Fitting an antibody to a charged surface on an ArsC family regulator

A protein surface that mixes charged side chains with exposed leucines asks two things of a binder. It must cover the greasy atoms, and it must give the nearby charges either a partner or continued access to water. That was the problem facing an antibody Fv at a largely helical site on a bacterial ArsC family transcriptional regulator. All structures and binding effects described here were computed, and none were measured.

Target sequence: MDDNEFSYELRLIHKDNPKANEVREWMKKSGLDLKRFFNTNGKVFKELNLKVRWASLSEEELLSLLESDGMLHKRPVLVGDDFVLTGFKLAEWESKLKG

Starting design: VH: EVKLVESGGGLVKPGGSLKLSCAASGFTFSFYGMSWVRQTPEKRLEWVVSILKNGSTRYLDSVKGRFTVSRDNARNILYLQMTSLRSEDTAMYFCARGLLIGNTFFFGMEVWGAGTSVTVSS VL: DVLMTQTPLSLPVSLGDQASISCRSSQTLVHSNGNTYLDWFLQKPGQSPKLLIYKVSNRESGVPDRFSGSGSGTDFTLKISRVEAEDLGVYYCFQSLHSPLTFGGGTKLEIK

HC and LC mark the binder's heavy and light chains, each numbered sequentially rather than by an antibody scheme. In the starting model, the third HC loop lay against target Leu48, Leu50, Leu57 and Leu65, while polar binder groups met target Glu47, Arg53, Glu61 and Asp69. Each variant was made from the best design so far, called the parent, and compared with it.

Changing HC lysine 53 to arginine lowered computed binding. The lysine, in the second HC loop, formed a salt bridge with target Asp69. Arginine kept that bridge and pressed against the aspartate, but HC Leu99 lost contact with target Leu65. The bulkier charged group may have disturbed packing nearby.

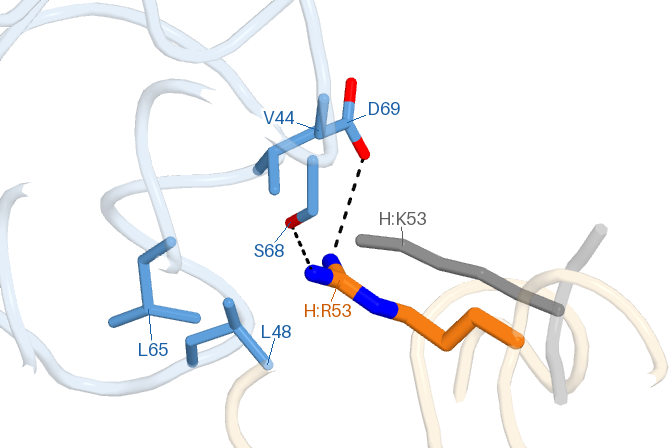
HC lysine 53 to arginine near target Leu65, Ser68 and Asp69, with the old side chain gray, the new one orange and target residues blue. Dashes in these pictures mark polar contacts in a single prediction; the description keeps to bonds found in a majority of the models.

A variant combining HC threonine 104 to isoleucine with HC phenylalanine 107 to tyrosine scored below the parent. Both sit in the third HC loop, where Thr104 had no stable contact and Phe107 rested on target Leu50, Arg53 and Leu57. A hydroxyl might be unwelcome beside those leucines, but the variant could not be placed reliably, and neither change was tested alone.

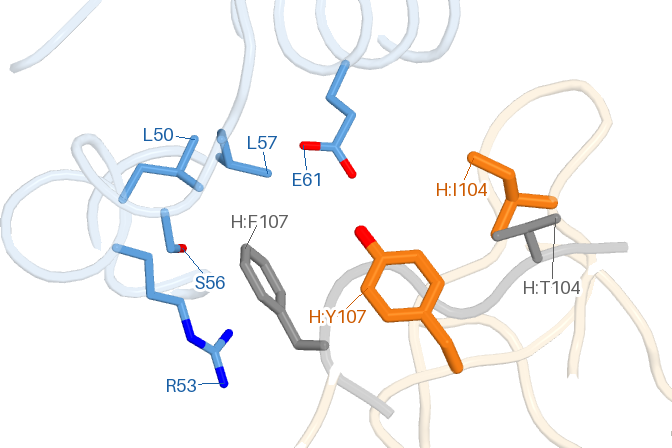
HC threonine 104 to isoleucine and phenylalanine 107 to tyrosine, overlaid on the parent's pose near target Leu50, Arg53 and Leu57.

With HC tyrosine 32 to asparagine and HC phenylalanine 106 to asparagine, computed binding went down. HC Tyr32, in the first loop, had covered target Glu47 and Leu48 and hydrogen bonded to the Glu47 backbone, while HC Phe106 leaned on target Glu61. The new arrangement was uncertain, though small amides would probably cover less surface than the rings did.

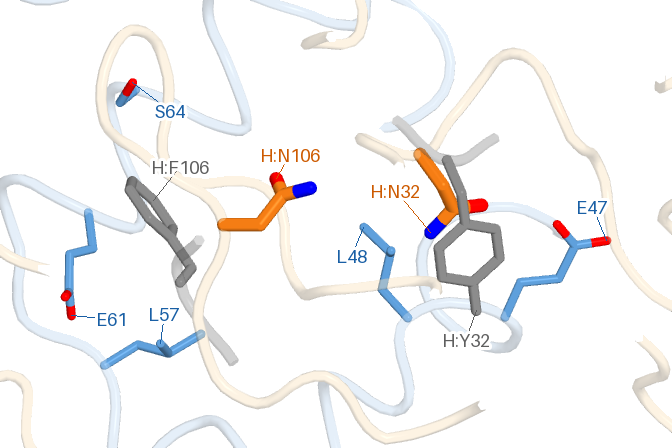
HC tyrosine 32 and phenylalanine 106, each changed to asparagine, with target Glu47, Leu48 and Glu61.

LC tyrosine 54 to glutamine scored below the parent. This framework tyrosine only grazed target Ser56, and glutamine made no lasting contact. HC Phe107 actually gained packing against target Leu65, so the contacts do not readily explain the drop.

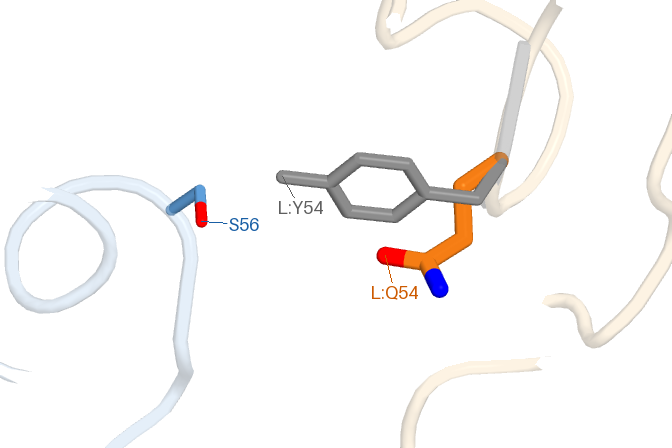
LC tyrosine 54 to glutamine beside target Ser56.

Changing HC lysine 53 to asparagine reduced computed binding. No dependable pose emerged, but a short, neutral side chain cannot keep the salt bridge to target Asp69. Since arginine had also fallen short, both the charge and the shape of lysine seemed to matter.

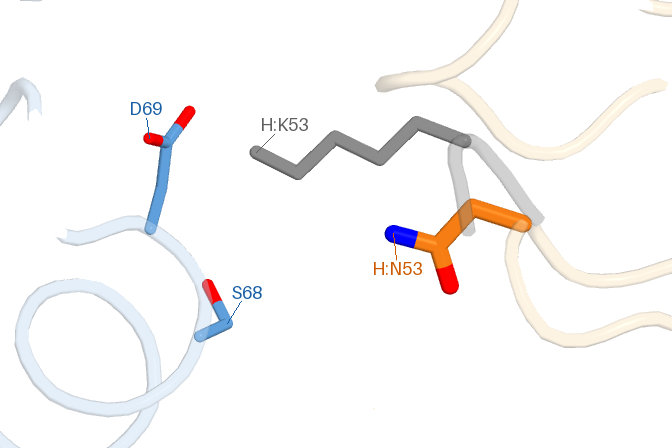
HC lysine 53 to asparagine with target Ser68 and Asp69.

LC tyrosine 54 to histidine came in below the parent and left the binding geometry unresolved. Neither glutamine nor a smaller ring had substituted for tyrosine. Its faint contact with target Ser56 explains little, so it may have helped by supporting neighbouring loops.

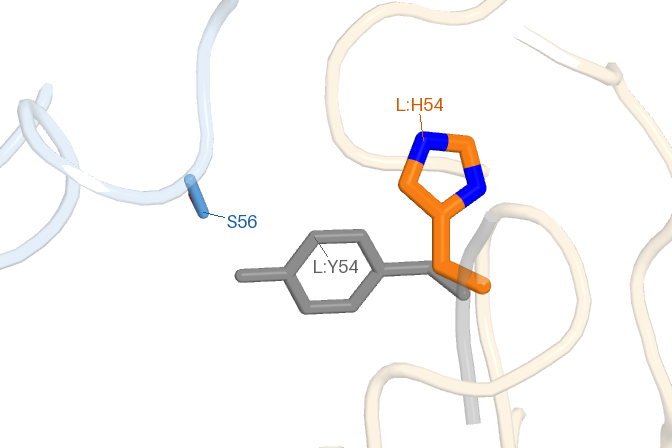
LC tyrosine 54 to histidine beside target Ser56.

Pairing LC tyrosine 54 to phenylalanine with LC lysine 55 to leucine sent computed binding down. LC Lys55, in the second loop, had formed a salt bridge with target Glu61 and a hydrogen bond to the target Ser56 backbone. A leucine side chain can do neither. That is a plausible cause, although the pose was unreliable and the missing tyrosine hydroxyl could also have mattered.

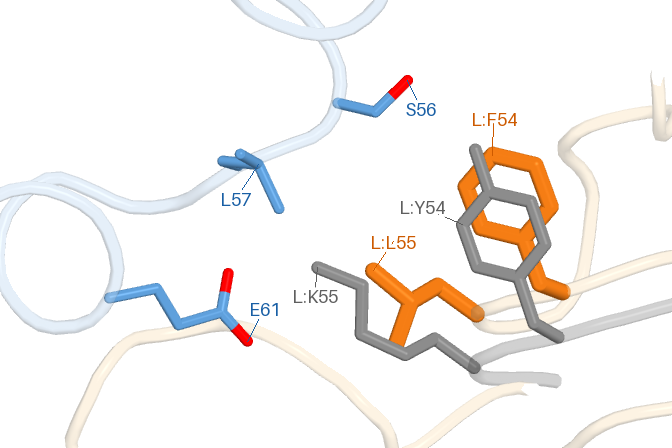
LC tyrosine 54 to phenylalanine and lysine 55 to leucine near target Ser56, Leu57 and Glu61.

HC glutamate 110 to tryptophan, together with LC glutamate 60 to glutamine, scored below the parent. HC Glu110 had made a salt bridge with target Arg53, which LC Glu60 also brushed. Removing both acids probably left that arginine without a countercharge, but there was no trustworthy structure to confirm it.

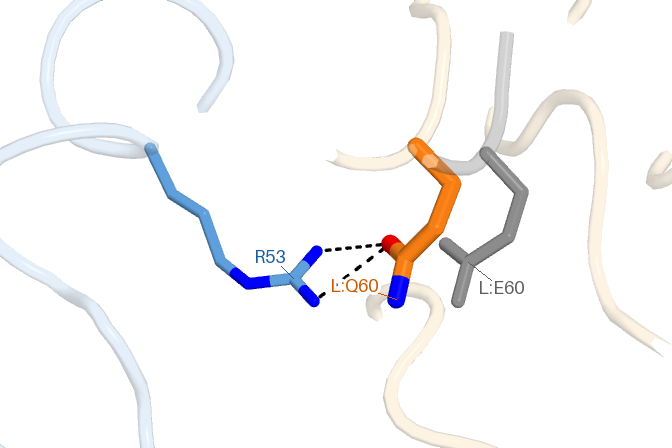
LC glutamate 60 to glutamine beside target Arg53.

Changing HC isoleucine 101 to serine left computed binding about level, and the parent was kept. The isoleucine had lightly touched target Ser64, Leu65 and Ser68, and serine still skimmed the latter two. The binder shifted, with HC Leu99 trading target Leu48 and Leu65 for Arg53, HC Leu100 settling on target Leu48 and Leu50, and HC Phe106 leaving target Glu61. The gains and losses apparently cancelled.

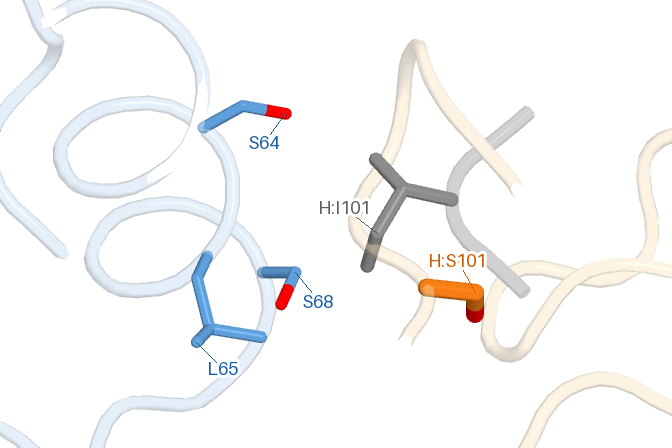
HC isoleucine 101 to serine with target Ser64, Leu65 and Ser68.

A variant with HC phenylalanine 107 to glutamine and LC lysine 55 to histidine fell below the parent. Glutamine put a polar group where a ring had met target Leu50 and Leu57. Histidine, shorter than lysine and mostly neutral, would be a poorer partner for target Glu61. Either could have contributed, and the model settled on no clear placement.

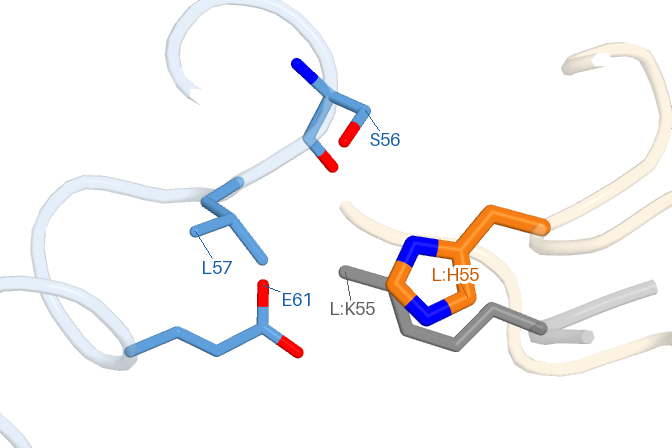
LC lysine 55 to histidine near target Ser56, Leu57 and Glu61.

When HC lysine 53 to arginine was combined with HC phenylalanine 106 to asparagine, computed binding dropped sharply. The original residues had met target Asp69 and Glu61 respectively, and the new contacts could not be assigned. Arginine alone had cost less, suggesting that losing the ring added to the damage.

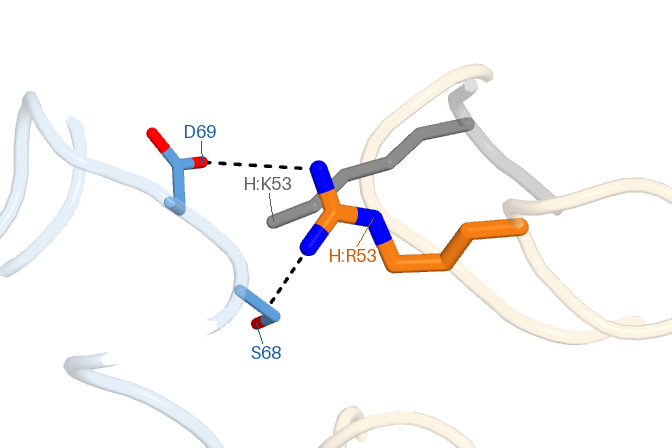
HC lysine 53 to arginine beside target Ser68 and Asp69.

HC tyrosine 32 to phenylalanine scored far above the parent and was carried forward. The ring stayed against target Glu47 and Leu48, while the hydrogen bond to the Glu47 backbone disappeared with the hydroxyl. Elsewhere, HC Thr28 gained a hydrogen bond to target Lys43, HC Phe31 reached target Met71, and HC Phe106 reached target Ser64. An interface hydroxyl must repay the cost of leaving water, and it constrains geometry. Removing this one may have let the loops settle more closely.

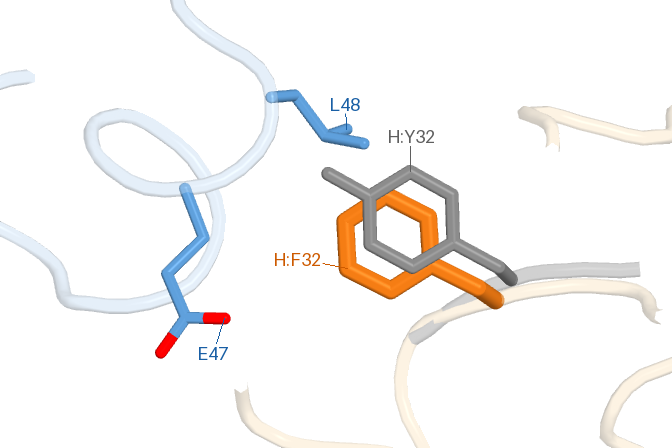
HC tyrosine 32 to phenylalanine with target Glu47 and Leu48.

On this new parent, HC asparagine 103 to tyrosine made little difference to computed binding and was not kept. Neither side chain at this third-loop position engaged the target steadily. HC Lys53 lost its packing against target Asp69, with no evident penalty.

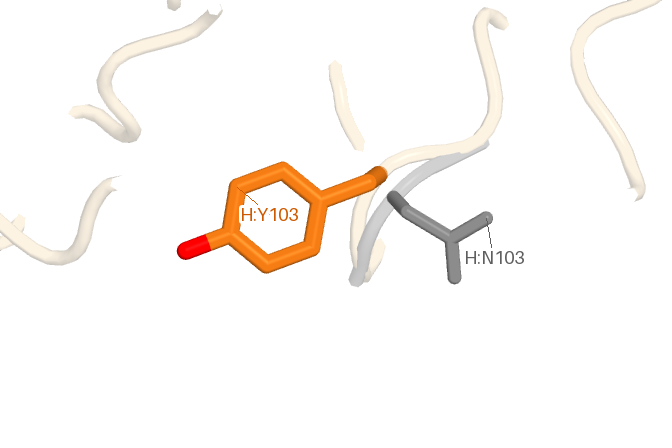
HC asparagine 103 to tyrosine, with no target residue near enough to be drawn.

Combining HC phenylalanine 31 to histidine with HC asparagine 103 to tyrosine raised computed binding, and both changes entered the parent. HC Phe31 had lain across target Lys43, Val44, Glu47 and Met71. Histidine stayed on Val44 and Met71 and hydrogen bonded to target Asp69. HC Lys53 gained a bond to the target Ser68 backbone while losing its packing on Asp69, HC Thr28 lost its bond to target Lys43, and HC Phe107 left target Leu50. HC Tyr103 still had no stable contact and had been neutral alone, so histidine was the likely source of the gain, offering a ring that could also bond to an acid.

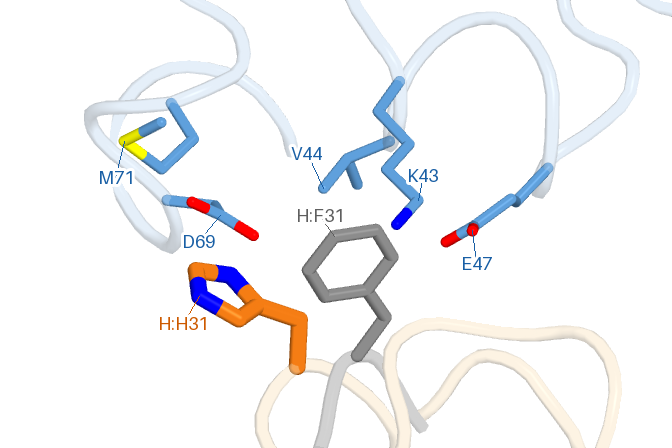
HC phenylalanine 31 to histidine among target Lys43, Val44, Glu47, Asp69 and Met71.

LC lysine 55 to arginine scored far below the parent. The salt bridge to target Glu61 survived, but the packing against it and the bond to the target Ser56 backbone did not. LC Asn35 switched its hydrogen bond from target Ser58 to Glu61, LC Tyr37 lost packing on Glu61, and LC Tyr54 lost its bond to Ser56. Keeping the charge was apparently not enough to preserve this closely fitted network.

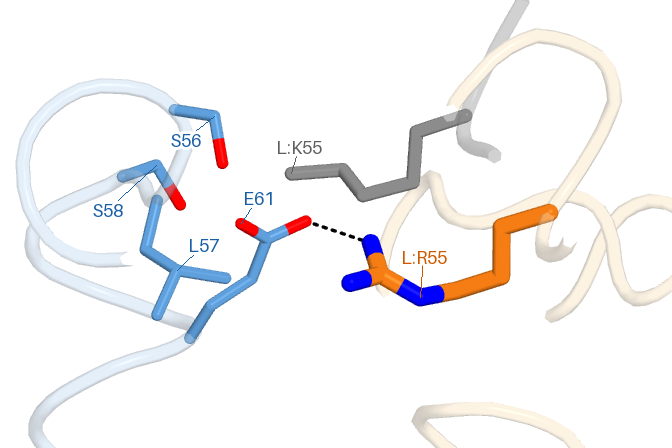
LC lysine 55 to arginine near target Ser56, Ser58 and Glu61.

With HC threonine 28 to isoleucine and HC arginine 97 to leucine, computed binding went down steeply. Isoleucine kept the backbone hydrogen bond to target Glu47 and lay against target Lys43, Glu47 and Met71, but gave up threonine's side-chain bond to Glu47. HC Arg97 had just reached that same acid, whereas leucine made no stable contact. HC Glu110 gained a salt bridge to target Arg53, while LC Asn35 and Tyr37 lost packing on target Glu61. Stripping polar partners from Glu47 may have outweighed the added packing, though the two changes were not separated.

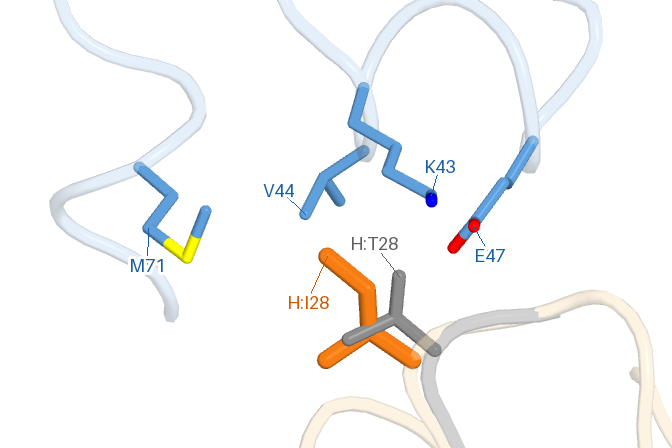
HC threonine 28 to isoleucine with target Lys43, Val44, Glu47 and Met71.

The best design overall carried HC phenylalanine 31 to histidine, HC tyrosine 32 to phenylalanine and HC asparagine 103 to tyrosine. It scored far above the start, with moderate confidence in its predicted interface.

Final design: VH: EVKLVESGGGLVKPGGSLKLSCAASGFTFSHFGMSWVRQTPEKRLEWVVSILKNGSTRYLDSVKGRFTVSRDNARNILYLQMTSLRSEDTAMYFCARGLLIGYTFFFGMEVWGAGTSVTVSS VL: DVLMTQTPLSLPVSLGDQASISCRSSQTLVHSNGNTYLDWFLQKPGQSPKLLIYKVSNRESGVPDRFSGSGSGTDFTLKISRVEAEDLGVYYCFQSLHSPLTFGGGTKLEIK

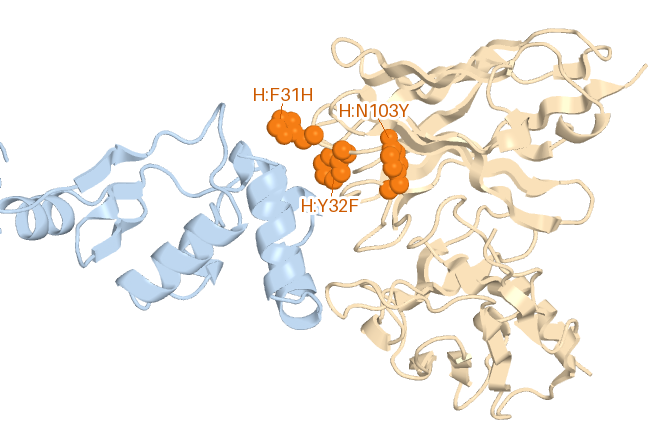
The whole final complex, with the target pale blue, the binder pale orange and side chains that differ from the start as orange spheres.

For this target, the predictions favored nonpolar side chains over the leucines. HC Phe32 covered target Glu47 and Leu48 and did best as a ring without a hydroxyl. HC Leu99, Ile101, Phe106 and Phe107 covered the surface around target Leu48, Leu57 and Leu65. HC position 101 tolerated serine, and position 103 seemed to matter little.

Around that patch, the predictions favored polar partners of a particular shape: HC Thr28 for target Glu47, HC His31 and Lys53 for target Asp69, and LC Asn35, Tyr37, Tyr54 and Lys55 for the cluster of target Ser56, Ser58 and Glu61. Target Arg53 was paired with an acid, HC Glu110 at the start and LC Glu60 at the end. The computed results argued against replacing either lysine, even with arginine, or exchanging LC Tyr54 for a smaller polar residue. Less directly, since those changes came in pairs, they discouraged turning the contacting HC rings into amides or removing the partners of the target's charges.